Mutating a nanobody against a DUF4326 domain-containing protein

The target was a DUF4326 domain-containing protein from Actinomycetes, or possibly one domain of it.

Target sequence: MTLIRPRRITRQRTRGWRKPAAAVIVDRTSRWGNPFTVAAALAASEDQARALCREQYRRWITEAVPGQPDVLGSGRRTFDRRWVRAHLHELRGRVLCCPCPAGSPCHADVLGELADLCA

Starting nanobody, numbered sequentially rather than by an antibody scheme: QVQLAESGGGLVQAGGSLRLSCAASGRTSGIYEMGWFRQAPGKERDFVAGILVGSGSTYYADSVKGRFTITRDNYKNTLYLQMDSLKPEDTAVYYCKGLAPDSETGFLYHVWGQGTLVTVSS

A model of the two together, with the target as the first chain:
């Protein structure tokens, strides 16, 4: 039996914090980032906005809605769902690191779920 | 380009009902989210209700839950807000908003309508 460890950790900004060497950064500084931002979400609260962003990411990355673009831009970066799908196997078993608070909805949940389904 | 145009605002007595419409035109097939916001005099724009295009999932501000209903007609590309049990504090300019990708760059952008005034009298 392997030790139980979190699938996801919060990237801290506190002095001295370091990302575990085995963790993967999946925030918007990487190609794993979510183009749907909390600031752009049409929501009543921050937690609702995070849930909307996760759902939008899920539908986009899984191609649940026909005709959506493969490449979306947000902020200063573009994100390509084809690249993400081709590389999901690299996330299997890895801890995913993002700035979202622990317990809050995050697209990292989607990435982890999809990566664990890879053969 | 997506463009939004609201209609259906007006004067109504407290306890009454109104239905707002937001007609979307242009490249409407790319819209990801639509919603309603409102701005009372001297206040900031506040979220009222939203809908995820495709899934049809809806979300409401606490102040309107149970009284307002958001729906979308995909064939007409029209968003609706049914407002029941209206109160004087619902008086505001109501705005339609959408989230869509730029057709050339893929960058997500917001589009706003010009607003429609709802006045609820005592």
């Amino acid at each position: 039996m392997t030790l139980i460890r979190p699938r996801r950790i919060t990237r801290q900004r506190t002095r001295g914090w370091r990302k575990p060497a085995a963790a993967v950064i999946v925030d918007r500084t990487s190609r794993w980032g979510n183009p749907f931002t909390v600031a752009a979400a049409l929501a009543a609260s921050e937690d609702q906005a995070r849930a909307l962003c996760r759902e939008q990411y899920r539908r986009w990355i899984t191609e649940a809605v026909p005709g959506q673009p493969d490449v979306l831009g947000s902020g200063r970066r573009t994100f390509d769902r084809r690249w993400v799908r081709a590389h999901l196997h690299e996330l299997r078993g890895r801890v995913l690191c993002c700035p979202c608070p622990a317990g809050s909805p995050c697209h990292a949940d989607v990435l982890g779920e999809l990566a664990d389904l890879c053969a | 380009q997506v463009q939004l145009a609201e209609s259906g605002g007006g004067l109504v007595q407290a306890g009454g009902s109104l239905r707002l419409s937001c007609a979307a035109s242009g490249r409407t097939s790319g819209i990801y989210e639509m919603g309603w916001f409102r701005q009372a005099p001297g206040k900031e724009r506040d979220f009222v209700a939203g809908i995820l295009v495709g899934s049809g999932s809806t979300y409401y501000a606490d102040s309107v839950k149970g009284r307002f209903t958001i729906t979308r007609d995909n064939y007409k590309n029209t968003l609706y807000l049914q407002m029941d049990s209206l109160k004087p504090e619902d008086t505001a300019v109501y705005y339609c908003k959408g989230l869509a990708p730029d057709s050339e760059t893929g960058f997500l952008y917001h589009v706003w309508g010009q607003g429609t005034l709802v006045t609820v009298s005592s």

All structures and effects on binding here were computed, not measured, and reflect how a structure prediction model judged the interface.

1. Introduced into the starting design, His110Leu produced a large gain in predicted binding. In CDR3, the histidine had rested against target Ala40 and hydrogen-bonded to its backbone. Leucine kept only the packing, which suggested that a nonpolar partner for the alanine was worth more than the hydrogen bond. The mutation was carried forward.

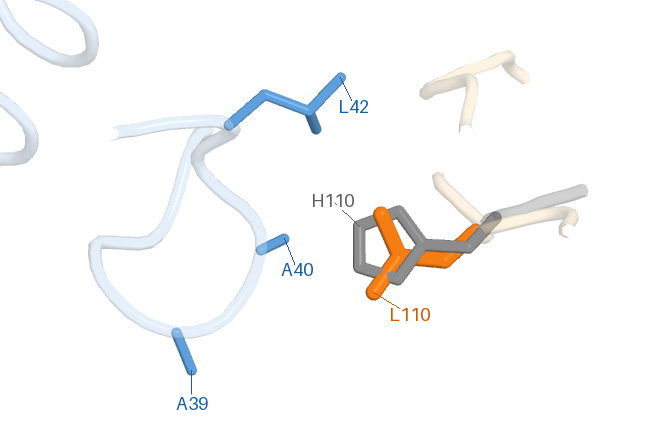
His110Leu beside target Ala39, Ala40 and Leu42, with the old side chain in gray, the new one in orange and target residues in blue. Each close-up shows one of several predicted models, with close polar atoms joined by dashes; some don't hold up in repeat predictions, and the text doesn't count them.

2. Once Glu33Gly was added to the best design so far, the nanobody was predicted to bind much more loosely. The CDR1 glutamate had packed against target Leu42 and hydrogen-bonded to its backbone and to target Gln56. Glycine, with no side chain, only grazed Leu42. Binder Tyr32 also lost its packing with Gln56, and binder Tyr59 its hydrogen bond to the Leu42 backbone. The variant was dropped.

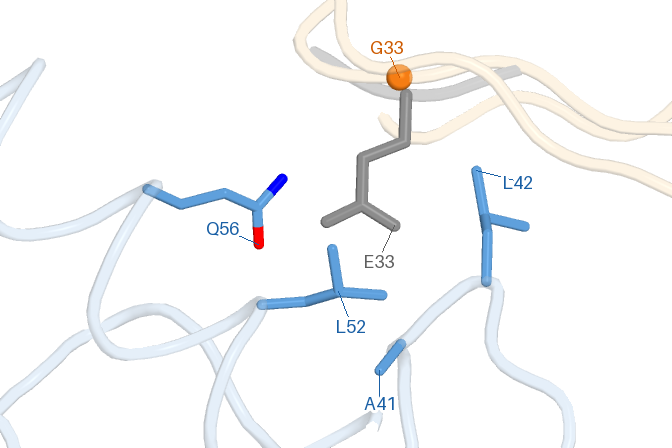
Glu33Gly with target Ala41, Leu42, Leu52 and Gln56.

3. For Phe107Arg, computed binding was far lower than for the best design so far. The CDR3 phenylalanine had lain across target Gly73, Ser74 and Thr78, all in strands. Trading that flat ring for a flexible, charged chain may have removed important packing, but the variant could not be placed reliably, so its contacts were unknown. Phenylalanine stayed.

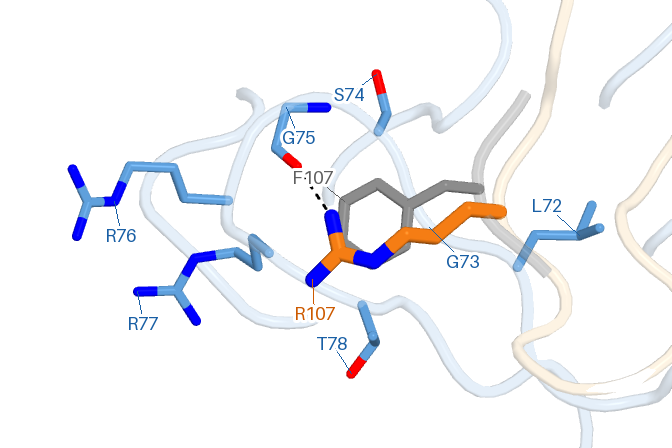
Phe107Arg and the target stretch from Leu72 to Thr78.

4. With Gly106Ser, affinity was expected to decrease, and the mutation was not kept. Serine preserved this CDR3 position's backbone-to-backbone hydrogen bond with target Gly73 and added a bond to the backbone of target Val71. Nothing was visibly lost, so the contacts did not explain the decline.

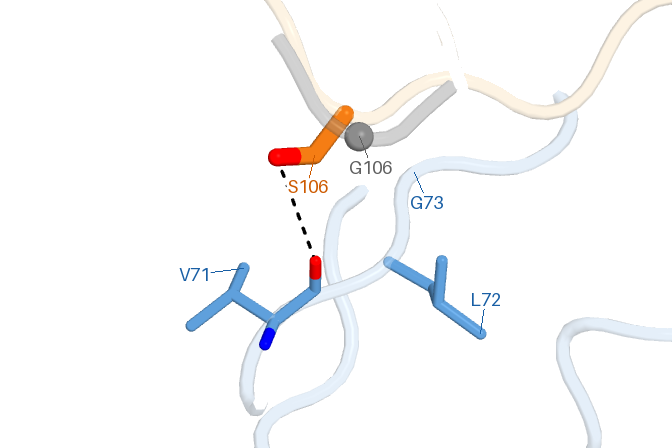
Gly106Ser next to target Val71, Leu72 and Gly73.

5. Introduced together into the best design so far, Gly54Gln, Tyr59Leu and Leu108Trp produced a large loss in predicted binding. In CDR2, Gly54 had brushed target Arg59, while Tyr59 had packed against target Gln48 and Leu52 and bonded to the target Leu42 backbone. In CDR3, Leu108 had sat against target Pro35 and Phe36, where tryptophan may have been too bulky. With no dependable model of the complex, no single mutation could be blamed, and all were discarded.

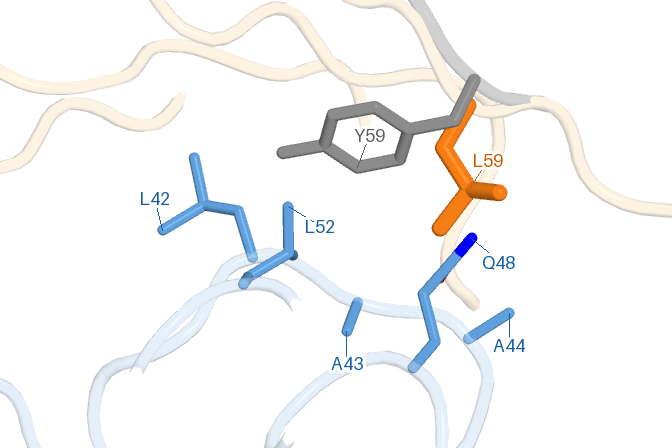
Tyr59Leu near target Leu42, Gln48 and Leu52, with the variant laid onto the earlier design's pose.

6. Once Ser55Arg, Tyr59Phe and Leu110Phe were in place, the nanobody was modelled as binding more loosely. Arginine at CDR2 position 55 only skimmed target Arg59, as serine had. Binder Phe59 kept the ring contacts with target Gln48 and Leu52 but had no hydroxyl for the target Leu42 backbone. Binder Phe110 exchanged packing against target Ala40 for faint contact with Ala39 and Leu42. Either loss could have mattered, and the set was rejected.

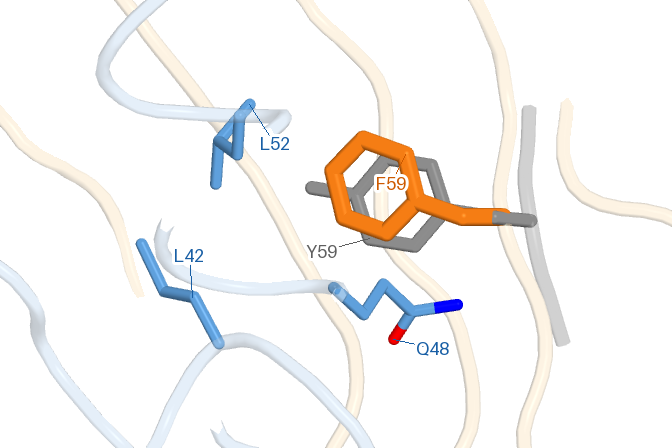
Tyr59Phe among target Leu42, Gln48 and Leu52.

7. For Leu52Gln, predicted binding was lower. The binder's CDR2 leucine had leaned on Leu52 and Gln56 of a target helix. Glutamine kept those contacts and added hydrogen bonds to target Arg59 and the target Leu52 backbone. Possibly these did not repay the cost of stripping water from an amide. Leucine was retained.

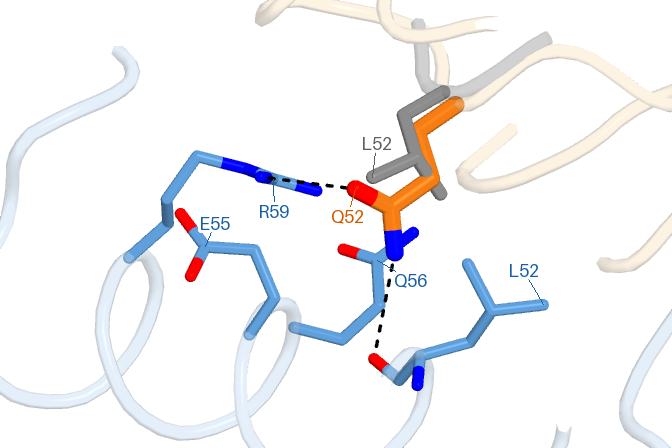
Binder mutation Leu52Gln against target Leu52, Glu55, Gln56 and Arg59.

8. With Tyr32His, Tyr59Leu and Leu99Phe, affinity was expected to fall sharply. Tyr32 in CDR1 had spanned target Phe36, Gln56, Gln68 and Leu72, while Leu99 in CDR3 had only lightly touched target Phe36, Ala40 and Leu42. The variant shrank the well-packed side chains at binder positions 32 and 59 and enlarged a marginal one. No trustworthy arrangement emerged to show which mattered, and none was kept.

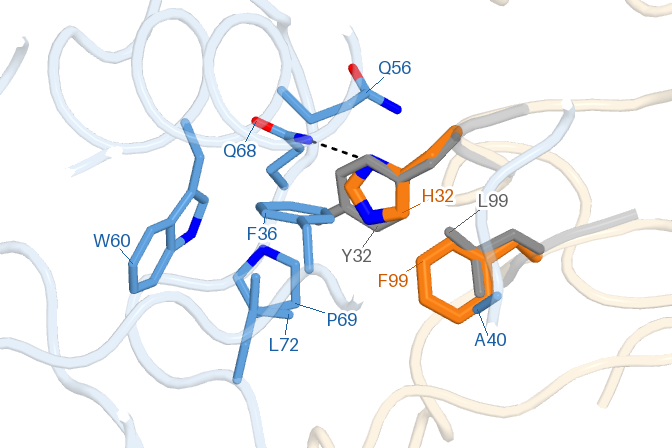
Tyr32His and Leu99Phe with target residues including Phe36, Ala40, Gln56, Gln68 and Leu72.

9. Made in the best design so far, Gly35Thr, Gly54Ser and Leu108Ile produced a large loss in computed binding, and the nanobody docked differently. The glycines in CDR1 and CDR2 had just reached target Leu42 and Arg59, respectively, and their replacements found no consistent partner. Binder residue 108 left target Pro35, Phe36 and Gly73 to pack against Arg85 and Leu88, pairing backbones with Arg85. The cause of the shift was not isolated, and the variant was set aside.

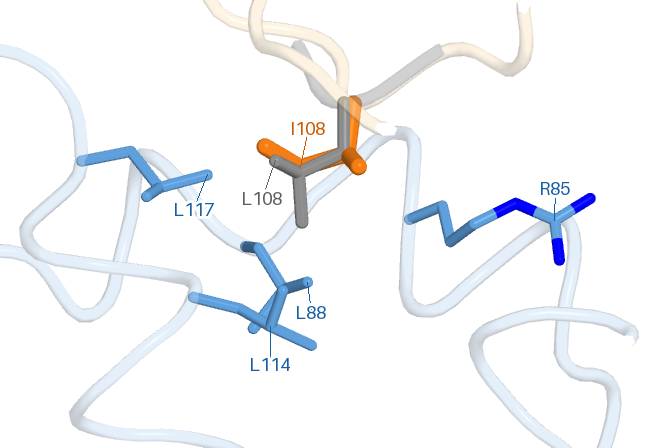
Leu108Ile near target Arg85, Leu88, Leu114 and Leu117, with the old binder laid onto the new pose.

10. Once Phe107Glu was made, the nanobody was predicted to hold the target more loosely. Glutamate still lay against target Gly73 and Ser74 and gained hydrogen bonds to the Ser74 and Gly75 backbone, but it no longer reached Thr78. The penalty was milder than with arginine, yet both results suggested that this strand surface preferred a broad ring to a charged side chain. Phenylalanine again stayed.

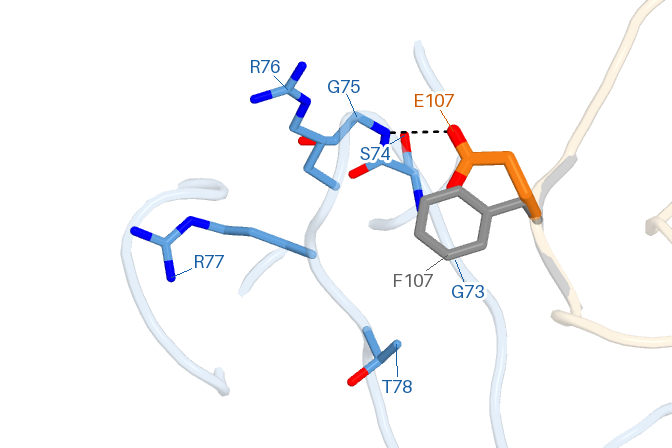
Phe107Glu along the target segment from Gly73 to Thr78.

11. For Gly35Trp, Pro101Leu and Phe107Ser together, predicted binding was far lower. Binder Gly35 had sat at the edge of target Leu42, and Pro101 in CDR3 had packed against target Pro69. Crowding from tryptophan or removal of the binder's Phe107 ring were plausible causes, but the modelled complex was too uncertain to tell. The mutations were dropped.

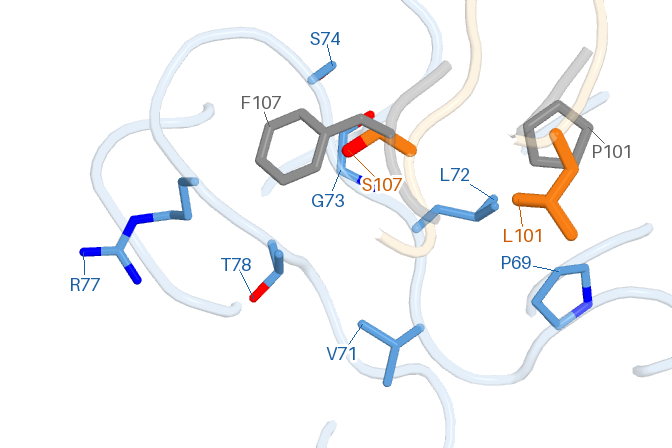
Phe107Ser and Pro101Leu near target Pro69, Gly73, Ser74 and Thr78, with the variant laid onto the earlier design's pose.

12. With Tyr32Trp, affinity was expected to decrease. The larger ring kept target Phe36, Gln68 and Leu72 and reached Pro69, but gave up both the packing and the backbone hydrogen bond with target Gln56. Binder Tyr59 also lost its bond to the target Leu42 backbone. Tyrosine, which seemed to fit better between the target's helix and loops, was retained.

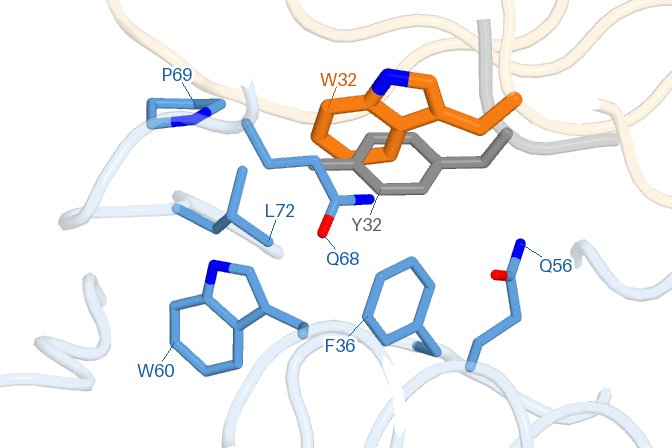
Tyr32Trp among target Phe36, Gln56, Trp60, Gln68, Pro69 and Leu72.

13. Introduced alone into the best design so far, Gly54Ser produced a gain in predicted binding. Where glycine had hardly met target Arg59, serine hydrogen-bonded to it through both backbone and side chain, and packed against it and target Val65. A small hydroxyl group apparently suited the arginine well enough to offset lost packing between binder Leu52 and target Leu52. The mutation was carried forward with His110Leu, showing that variant 9 had concealed a useful change.

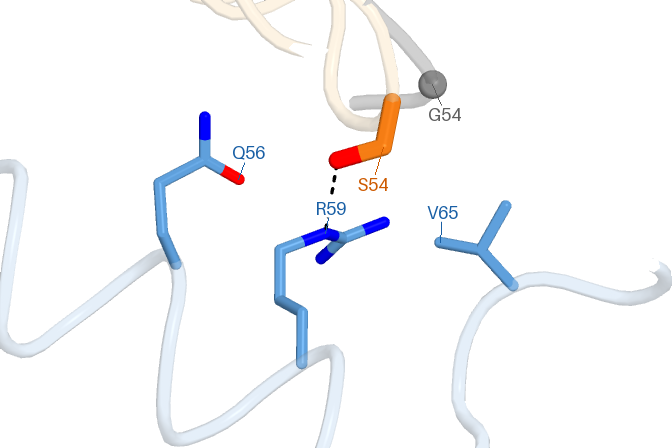
Gly54Ser with target Gln56, Arg59 and Val65.

14. Once Tyr32Phe, Lys97Leu and Leu108Phe were added to that design, modelled binding became much looser. They removed the hydroxyl from binder residue 32, replaced a CDR3 lysine that had rested on target Leu42, and put a ring where leucine had fitted against target Pro35 and Phe36. The model settled on no reliable complex, so the effects could not be separated. The variant was discarded.

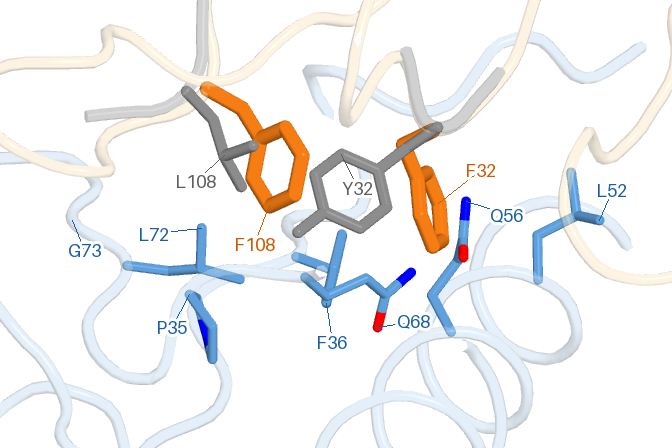
Tyr32Phe and Leu108Phe near target Pro35, Phe36, Gln56 and Leu72, with the variant laid onto the earlier design's pose.

15. For Leu110Arg, computed binding was lower, so leucine stayed. Arginine still packed against target Ala40 and added a hydrogen bond to the target Ala39 backbone, while binder Leu52 regained contact with target Leu52. As with the original histidine, a polar side chain bonding to this loop did less well than leucine, pointing again to a preference for aliphatic contact.

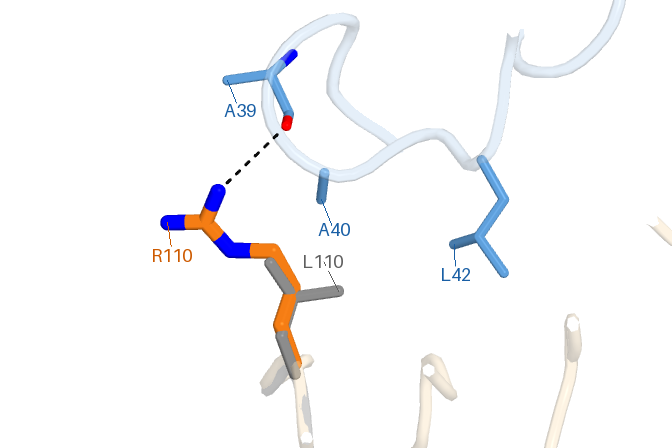
Leu110Arg beside target Ala39, Ala40 and Leu42.

16. With Leu99Arg, affinity was expected to drop steeply. Unlike the lightly touching leucine, arginine packed against target Ala40 and bonded to its backbone. Binder Leu52 and Tyr59 also gained packing with target Leu52 and Leu42, respectively. However, binder Tyr32 came away from target Gln68 and Leu72, and binder Phe107 from target Arg77. Accommodating the long, charged side chain seemed to disturb more valuable aromatic contacts, and it was not kept.

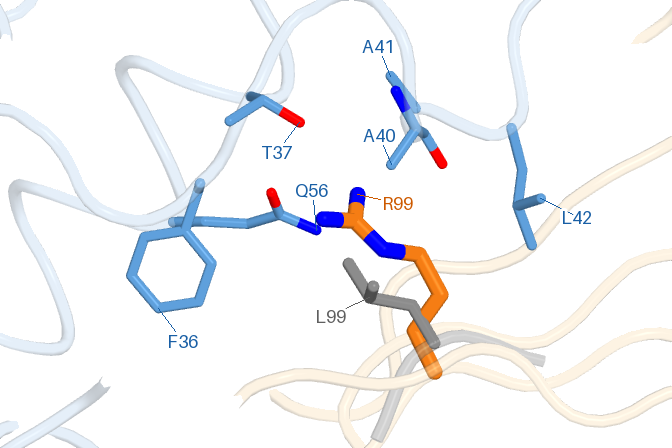
Leu99Arg with target residues including Phe36, Ala40 and Leu42.

17. Introduced into the best design so far, Leu52Tyr, Ser54Thr and Tyr59Phe produced a large loss in predicted binding. Binder residue 52 moved off target Gln56 and onto target Leu52, keeping Glu55. Binder Thr54 bonded to Gln56 but held target Arg59 only through its own backbone, and binder Phe59 left target Gln48 and Leu52 for Leu42 and Ala43. Binder Lys97 gained a bond to the target Ala40 backbone, while binder Tyr32 lost its packing with Gln56. Together the mutations appeared to spoil the fit along the helix, and they were rejected.

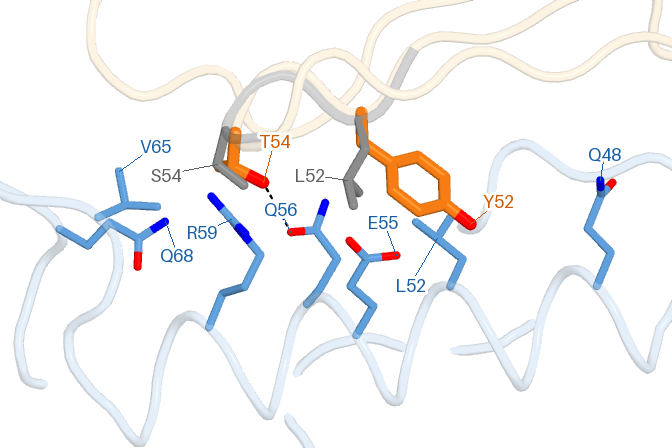
Ser54Thr and Leu52Tyr with target Leu52, Glu55, Gln56, Arg59 and Val65.

18. Once Glu33Gln, Pro101Val and Gly106Leu were in place, the nanobody was predicted to bind more tightly than the best design so far. Binder Gln33 still packed against target Leu42 and bonded to its backbone, though no longer to target Gln56. Binder Val101 settled against target Leu72, which proline had only grazed. Binder Leu106 kept the backbone pairing with target Gly73 and added packing with Pro69 and Val71. Elsewhere, binder Ser55 gained packing with target Arg59, while binder Ser54 and Phe107 lost target Val65 and Arg77, respectively. The added nonpolar contact in CDR3 may have helped, but no mutation was tested alone. All three were kept.

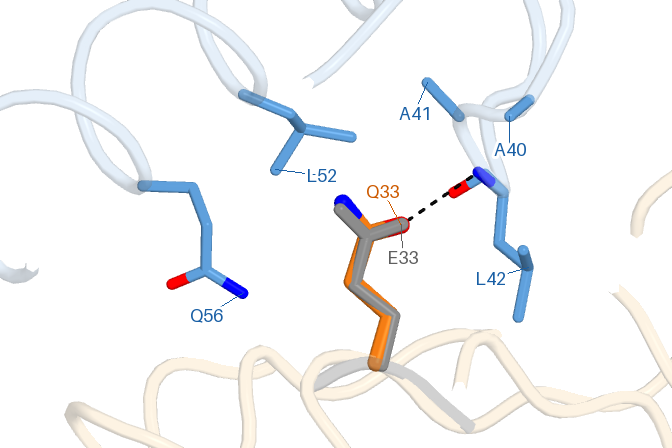
Glu33Gln with target Ala40, Ala41, Leu42, Leu52 and Gln56.

The best design overall was variant 18, which carried Glu33Gln, Gly54Ser, Pro101Val, Gly106Leu and His110Leu and was predicted to bind far better than the starting nanobody.

Final sequence: QVQLAESGGGLVQAGGSLRLSCAASGRTSGIYQMGWFRQAPGKERDFVAGILVSSGSTYYADSVKGRFTITRDNYKNTLYLQMDSLKPEDTAVYYCKGLAVDSETLFLYLVWGQGTLVTVSS

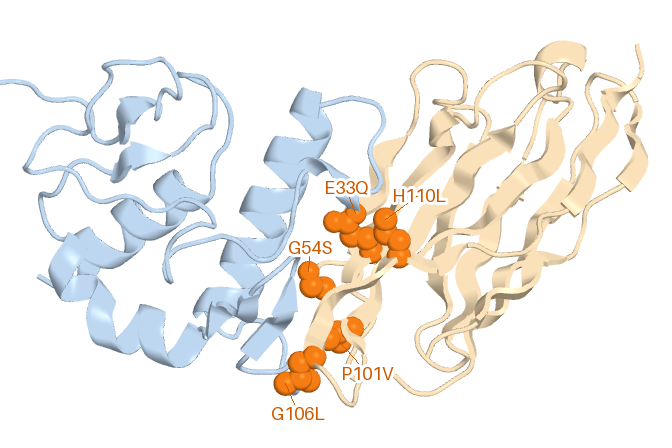
The whole final complex, with the target in pale blue, the binder in pale orange and side chains that differ from the start as orange spheres.

Against this target, the predictions favored a CDR3 that paired its backbone with target Gly73 through positions 106 and 108 and surrounded that pairing with nonpolar side chains. Single mutations supported leucine at 110 against target Ala40 and phenylalanine at 107 across the target strands. Valine at 101 and leucine at 106 were favored only as a set with glutamine at 33. Leucine at 108 covered target Pro35 and Phe36, and was replaced only in combinations, all of which fared poorly.

In CDR1, the predictions favored tyrosine at 32, bridging target Phe36, Gln56, Gln68 and Leu72, and glutamate or glutamine at 33 to reach the backbone of target Leu42. Binder Phe37, Phe47 and Lys97 also gathered around that leucine. In CDR2, they favored leucine at 52 and tyrosine at 59 along the target helix, with serine at 54 to engage target Arg59.

The changes to avoid, by these predictions, were arginine at binder positions 99, 107 or 110, glutamate at 107, glycine at 33 and tryptophan at 32. Extra hydrogen bonds were also a poor guide on their own: Gly106Ser and Leu52Gln both added them, and both lowered predicted binding.